Designing a minibinder against a STAS/SEC14 domain protein

A surface that mixes aromatic and aliphatic side chains with charges and exposed backbone poses an awkward chemical problem: a binder has to cover the greasy parts without leaving polar groups buried and unpartnered. The site considered here, formed by helices and loops of a STAS/SEC14 domain-containing protein from Christiangramia, was of this kind. All structures and binding effects described below were inferred by computation, and none was measured.

The target sequence, possibly a single domain of the protein: MLFLCSNIDFHVAIHPNSVLNIIPSKDVLQKHQLDFGDFIFLENTIVAELNEGITFGWELAKQVIALAEKVYGKDLHVNYISNRMYDYSVVAQDWLKFFNQNRKFRSFCIVTHGWTGTTNIKIERLFYKEGEIKHFTDLKEALAFTGNLPAQ

The starting minibinder, 90 residues long: MSEEQKRRIDETIDRLAETLEKIMEQSEGEELPIKLVSVLNALVQSQFGSGDPDEALKDAEEVQKNTSENPDLVDKFVKDFRELAEIIKE

Backbone model:
Amino acid sequence: MLFLCSNIDFHVAIHPNSVLNIIPSKDVLQKHQLDFGDFIFLENTIVAELNEGITFGWELAKQVIALAEKVYGKDLHVNYISNRMYDYSVVAQDWLKFFNQNRKFRSFCIVTHGWTGTTNIKIERLFYKEGEIKHFTDLKEALAFTGNLPAQ
Amino acid sequence: MSEEQKRRIDETIDRLAETLEKIMEQSEGEELPIKLVSVLNALVQSQFGSGDPDEALKDAEEVQKNTSENPDLVDKFVKDFRELAEIIKE
Repeated sequence: MLFLCSNIDFHVAIHPNSVLNIIPSKDVLQKHQLDFGDFIFLENTIVAELNEGITFGWELAKQVIALAEKVYGKDLHVNYISNRMYDYSVVAQDWLKFFNQNRKFRSFCIVTHGWTGTTNIKIERLFYKEGEIKHFTDLKEALAFTGNLPAQ
Repeated sequence: MSEEQKRRIDETIDRLAETLEKIMEQSEGEELPIKLVSVLNALVQSQFGSGDPDEALKDAEEVQKNTSENPDLVDKFVKDFRELAEIIKE
């Protein structure tokens, strides 16, 4: 039976750890499906759900920043949740390019779902200069921390 | 990947991050730390099938060869980097 995993939208399963399983559609302002991942814009929070195997650095981040500035303003003073459902690489040093633009997230959260994704956090913390990276192993806790769910 | 292999990767990454932090504290500017992180990113990416750990190691050794800064720390970084490359190839 080869009915699985076509690019036809009828039967595309939402990843069990996606924010789309938790936040009702009425609270989603925009959903951007880019070549490298999905970005879900909430009232005060961006949730990033990147594709497996990509390298996420400044050139890709600029595309997301451009979209977000139209919704949240040039200061981009919102919460960011990196919901790491898949394995991918982060160009950790590119955080320096982000901060050179005088931008500062209200908070920066990383959600991991098991062992995968934890190795990059230690290296990203070396370059993340404008606050602390908050690490969670449960997406609901990050959503509560950013004010998108009641406290858990 | 086995739980033992995961543990070995985690421990080696911890040592690499510790050494990188010391290099960042002692280096003039950020050029050397950025070069070392770039090769480490390539090695981590090879873990997911889109790179070659031997090529990443060769690049790390080239950084080691071309720098005079913090030689003891860079030597330790490359030693642990080589260990990580071997674990990934298992």

Each variant was made from the current lead and compared with it, beginning with the starting design. Edits always refer to the binder.

The first variant carried I13->L, in helix 1, where the isoleucine rested against target T119. Predicted binding was about the same, and the edit was not kept. Leucine met the same threonine, as did binder V44, suggesting that either isomer could fill this space.

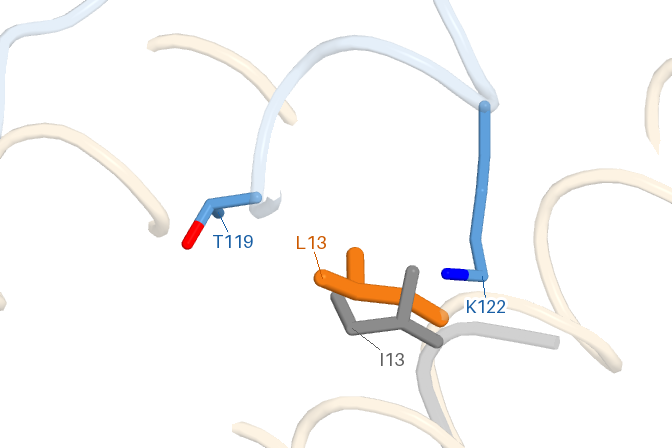
I13->L is shown with the old side chain in gray, the new one in orange, and target T119 and K122 in blue. Each close-up shows one of several predicted models, with close polar atoms joined by dashes; only those that persist from model to model count as bonds in the text.

In D10->F + F48->H, the helix 1 aspartate had touched and hydrogen-bonded to target W115, while the helix 2 phenylalanine had lain against target D87. The modelled interaction hardly changed, so the current lead stayed. F10 touched target W115 and T118 without the hydrogen bond, H48 met target G53 and D87, and binder M1 and I9 left the tryptophan. Gains and losses may have cancelled.

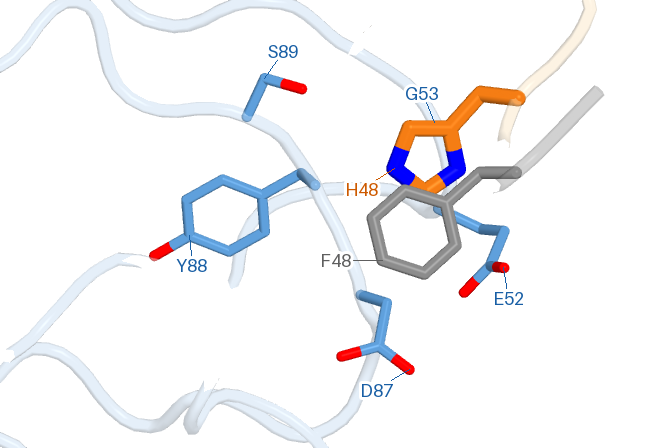
F48->H is shown with target E52, G53, D87, Y88 and S89.

L20->N put a small amide in place of a helix 1 leucine that touched target L126. Predicted binding remained similar, and the leucine was retained. N20 had no steady partner, but binder A17 now reached target L126, one of several shifts that perhaps compensated.

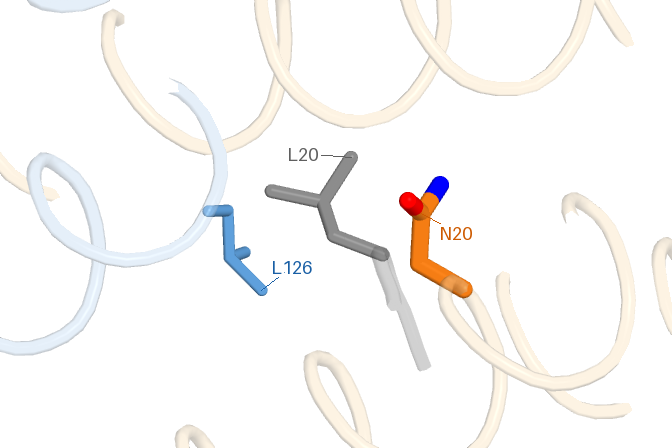
L20->N is shown beside target L126.

L20->W exchanged that same leucine, next to target L126, for a large aromatic residue. This was neither a better nor a poorer predicted binder, and it was set aside. W20 spanned target L126 and F127, while binder M24 lost its contact with the former. Position 20 seemed tolerant of both size and polarity.

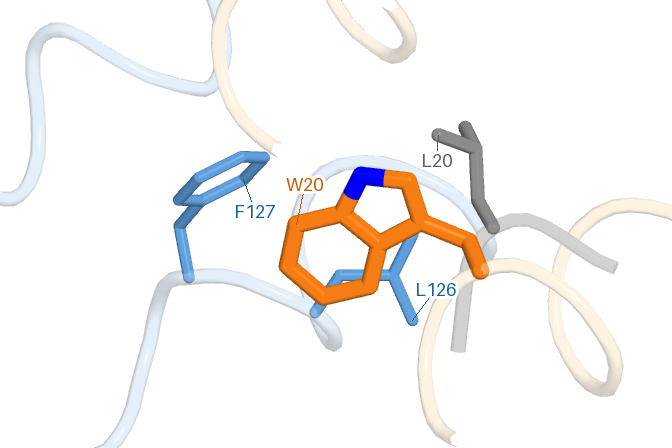
L20->W is shown with target L126 and F127.

D14->Q + A17->S altered a helix 1 aspartate that formed a salt bridge with target K122, and an alanine that grazed target K122 and L126. Predicted binding held roughly level, and neither edit was kept. Q14 still lay against the lysine without the charge pairing, and S17 remained peripheral. In this combination, a neutral polar residue apparently sufficed at position 14.

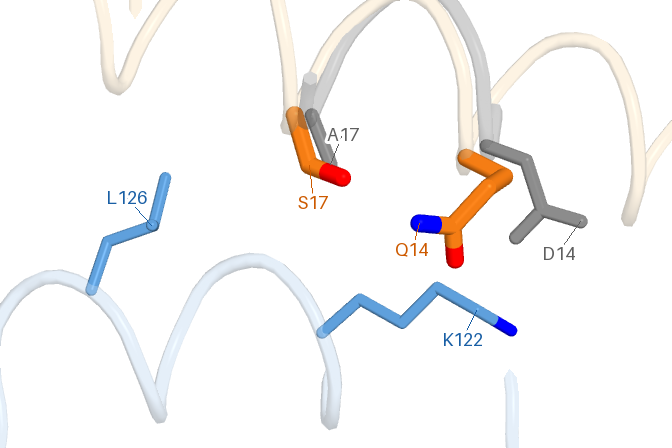
D14->Q + A17->S is shown with target K122 and L126.

S50->M changed a loop serine that had no lasting contact with the target. The variant was a better predicted binder and became the current lead. M50 reached target G53, and its long, flexible side chain probably helped by covering backbone that glycine leaves accessible. Elsewhere, binder D10 gained a salt bridge and a backbone hydrogen bond with target K122, which may also have contributed.

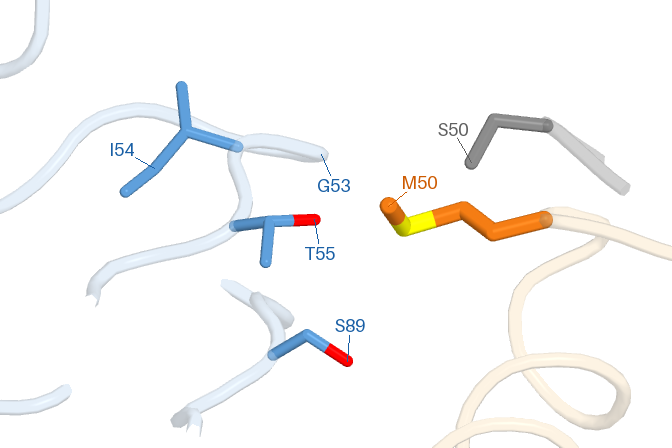
S50->M is shown with target G53, I54, T55 and S89.

K6->Y replaced a helix 1 lysine lying along target W115. Predicted binding was weaker, so the lysine stayed. Y6 touched the tryptophan and hydrogen-bonded to target D87, but binder M1 and I9 lost contact with target W115, and binder D10 lost its hydrogen bond to it. The rigid ring may have disturbed more than it added.

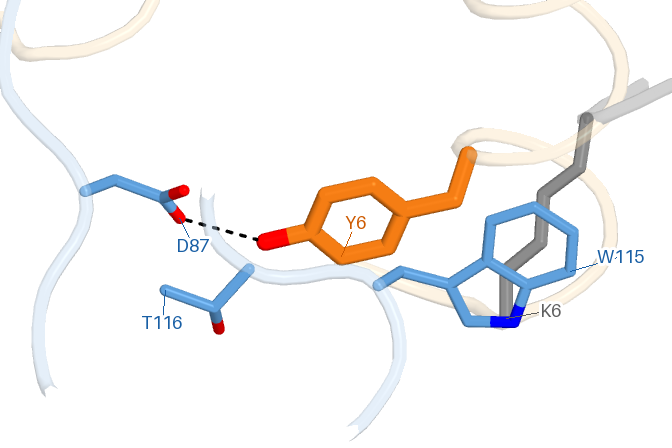
K6->Y is shown with target D87, W115 and T116.

In I13->L + V37->A, the isoleucine had touched target T119 and K122, and the helix 2 valine had touched target Q93 and F127. The modelled interaction got stronger, and both edits entered the current lead. The new residues kept those partners, while binder E21 reached target L126 and binder I34 reached target L96, although some polar contacts were lost. Since I13->L had been neutral earlier, the smaller A37 may have let helix 2 settle more comfortably, but it was not tested alone.

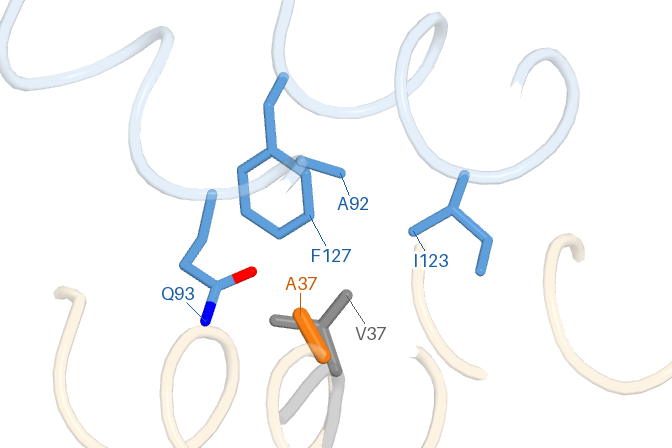
V37->A is shown with target A92, Q93, I123 and F127.

N41->F + V44->A changed two helix 2 residues: an asparagine hydrogen-bonded to target Q93, and a valine that only brushed target T119, N120 and I123. The result was a far poorer predicted binder and was discarded. F41 lay against target T55, S89, V90 and V91, and A44 had no steady contact. The lost hydrogen bond, the added bulk or the shortened valine could each have been responsible.

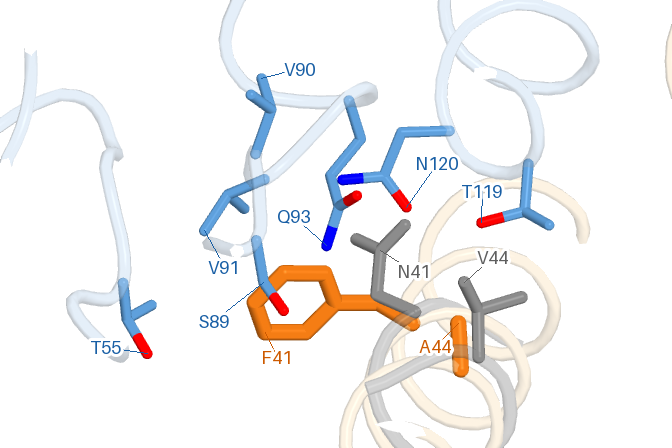
N41->F + V44->A is shown with target T55, S89, V90, V91, Q93, T119 and N120.

D14->A removed the carboxylate that paired with target K122. The modelled interaction got weaker, and the aspartate was kept. Alanine still touched the lysine but could form no salt bridge. Because glutamine had been tolerated in an earlier pair of edits, the cost may have reflected lost polarity and reach as much as lost charge.

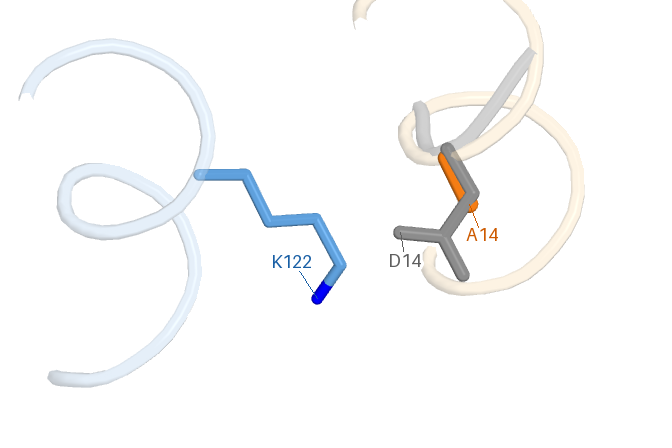
D14->A is shown beside target K122.

D10->Q put a longer, neutral residue in place of the aspartate hydrogen-bonded to target W115. Predicted binding was much weaker, and the current lead stood. Q10 touched target W115 and K122 but lacked the hydrogen bond. Losing that bond, along with a negative charge near the lysine, was a plausible cause, although the neutral result for D10->F + F48->H suggested that a large ring or changes elsewhere could compensate.

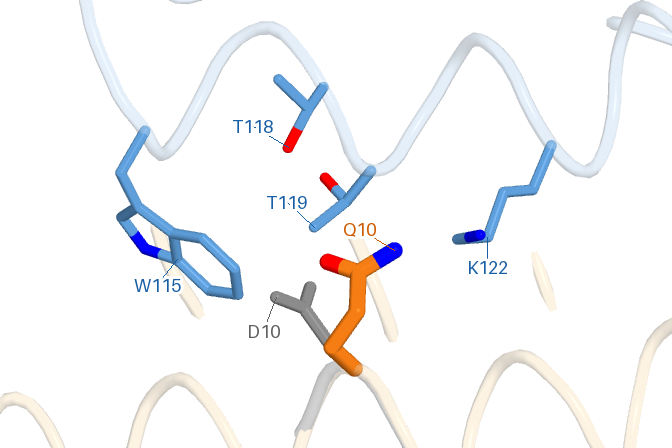
D10->Q is shown with target W115, T118, T119 and K122.

Q47->R + F48->R lay late in helix 2, where the glutamine skimmed target W115 and T119 and the phenylalanine rested on target D87, Y88 and T116. This variant was a poorer predicted binder and was dropped. Both arginines formed salt bridges with target D87. R47 also hydrogen-bonded to target T119 and the T116 backbone, and R48 to the backbone of target Y88. Stripping water from adjacent positive charges, or giving up the aromatic ring, may have cost more than these bonds returned.

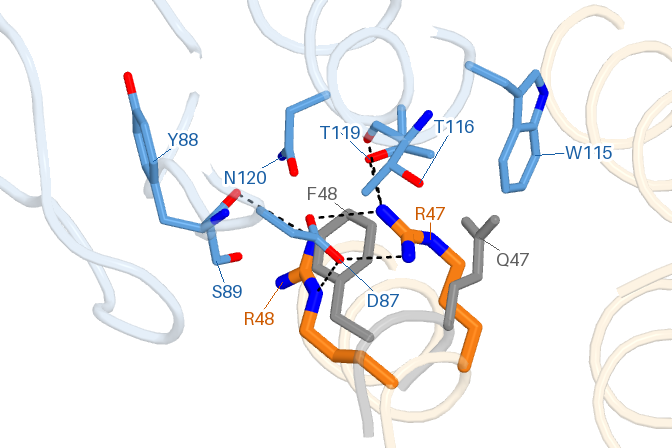
Q47->R + F48->R is shown with target D87, Y88, S89, W115, T116, T119 and N120.

D10->G removed the side chain that touched and hydrogen-bonded to target W115. The modelled interaction weakened, and the edit was not carried forward. G10 made only glancing contact with target K122, again suggesting that the aspartate was useful, and glycine also tends to destabilize helices. The contacts did not explain why glutamine had fared worse.

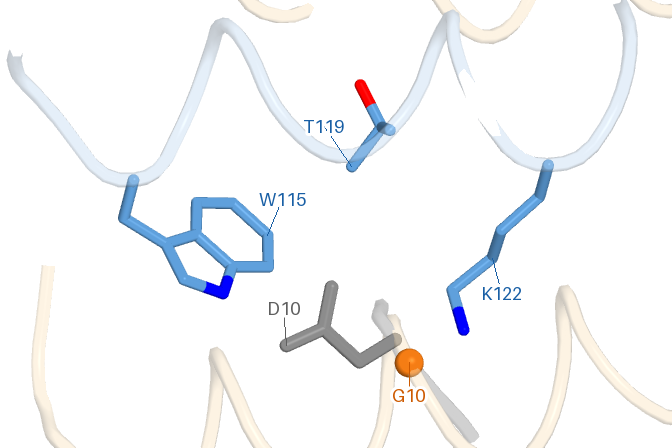
D10->G is shown with target W115, T119 and K122.

Q45->A shortened a helix 2 glutamine that lay against target S89 and hydrogen-bonded to it. Predicted binding was stronger, making this variant the current lead. A45 scarcely reached the serine, but binder N41 gained a hydrogen bond to the backbone of target V90, and binder V44 settled against target T119 and I123. Trimming one side chain probably allowed its neighbours to fit better.

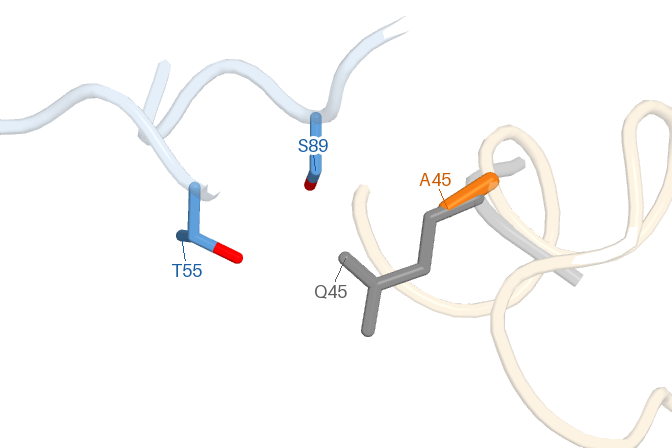
Q45->A is shown with target T55 and S89.

N41->F, on its own, replaced the asparagine that now hydrogen-bonded to target Q93 and the V90 backbone. The modelled interaction became far weaker, and the asparagine stayed. F41 touched target V90, A92, N120 and I123, but the hydrogen bonds vanished, binder A37 lost target Q93, and binder V44 lost target T119 and I123. The ring likely deprived polar groups of a partner while wedging its neighbours away.

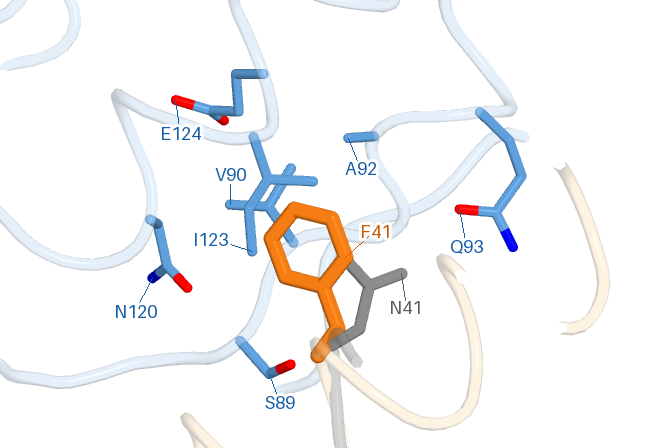
N41->F is shown with target S89, V90, A92, Q93, N120, I123 and E124.

The best design overall carried I13->L + V37->A + Q45->A + S50->M. It was a far better predicted binder than the start, and its interface was modelled with confidence.

Its sequence: MSEEQKRRIDETLDRLAETLEKIMEQSEGEELPIKLASVLNALVASQFGMGDPDEALKDAEEVQKNTSENPDLVDKFVKDFRELAEIIKE

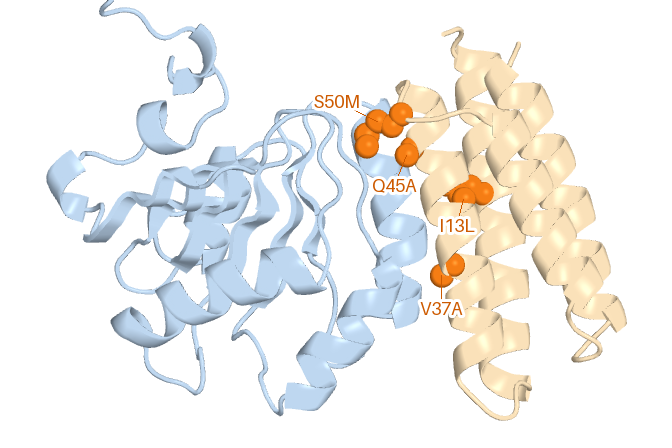
The final complex is shown with the target in pale blue, the binder in pale orange, and side chains that differ from the start as orange spheres.

Along binder helix 1, the predictions favored aspartate at position 10 facing target W115, with binder M1, K6 and I9 gathered around the same ring. They also favored an acidic or at least polar residue at 14 beside target K122. Position 13 accepted leucine or isoleucine, and position 20 was permissive. Binder M24, L40 and V44 supplied nonpolar cover for the patch formed by target I123, L126 and F127.

Along helix 2 and the following loop, the predictions favored a compact hydrogen-bonding asparagine at 41 for target Q93 and the V90 backbone, alanine at 45 and probably at 37, and methionine at 50 against target G53, Y88 and S89. They disfavored tyrosine at 6, glutamine or glycine at 10, alanine at 14, phenylalanine at 41, and paired arginines at 47 and 48, even where those residues made new contacts of their own.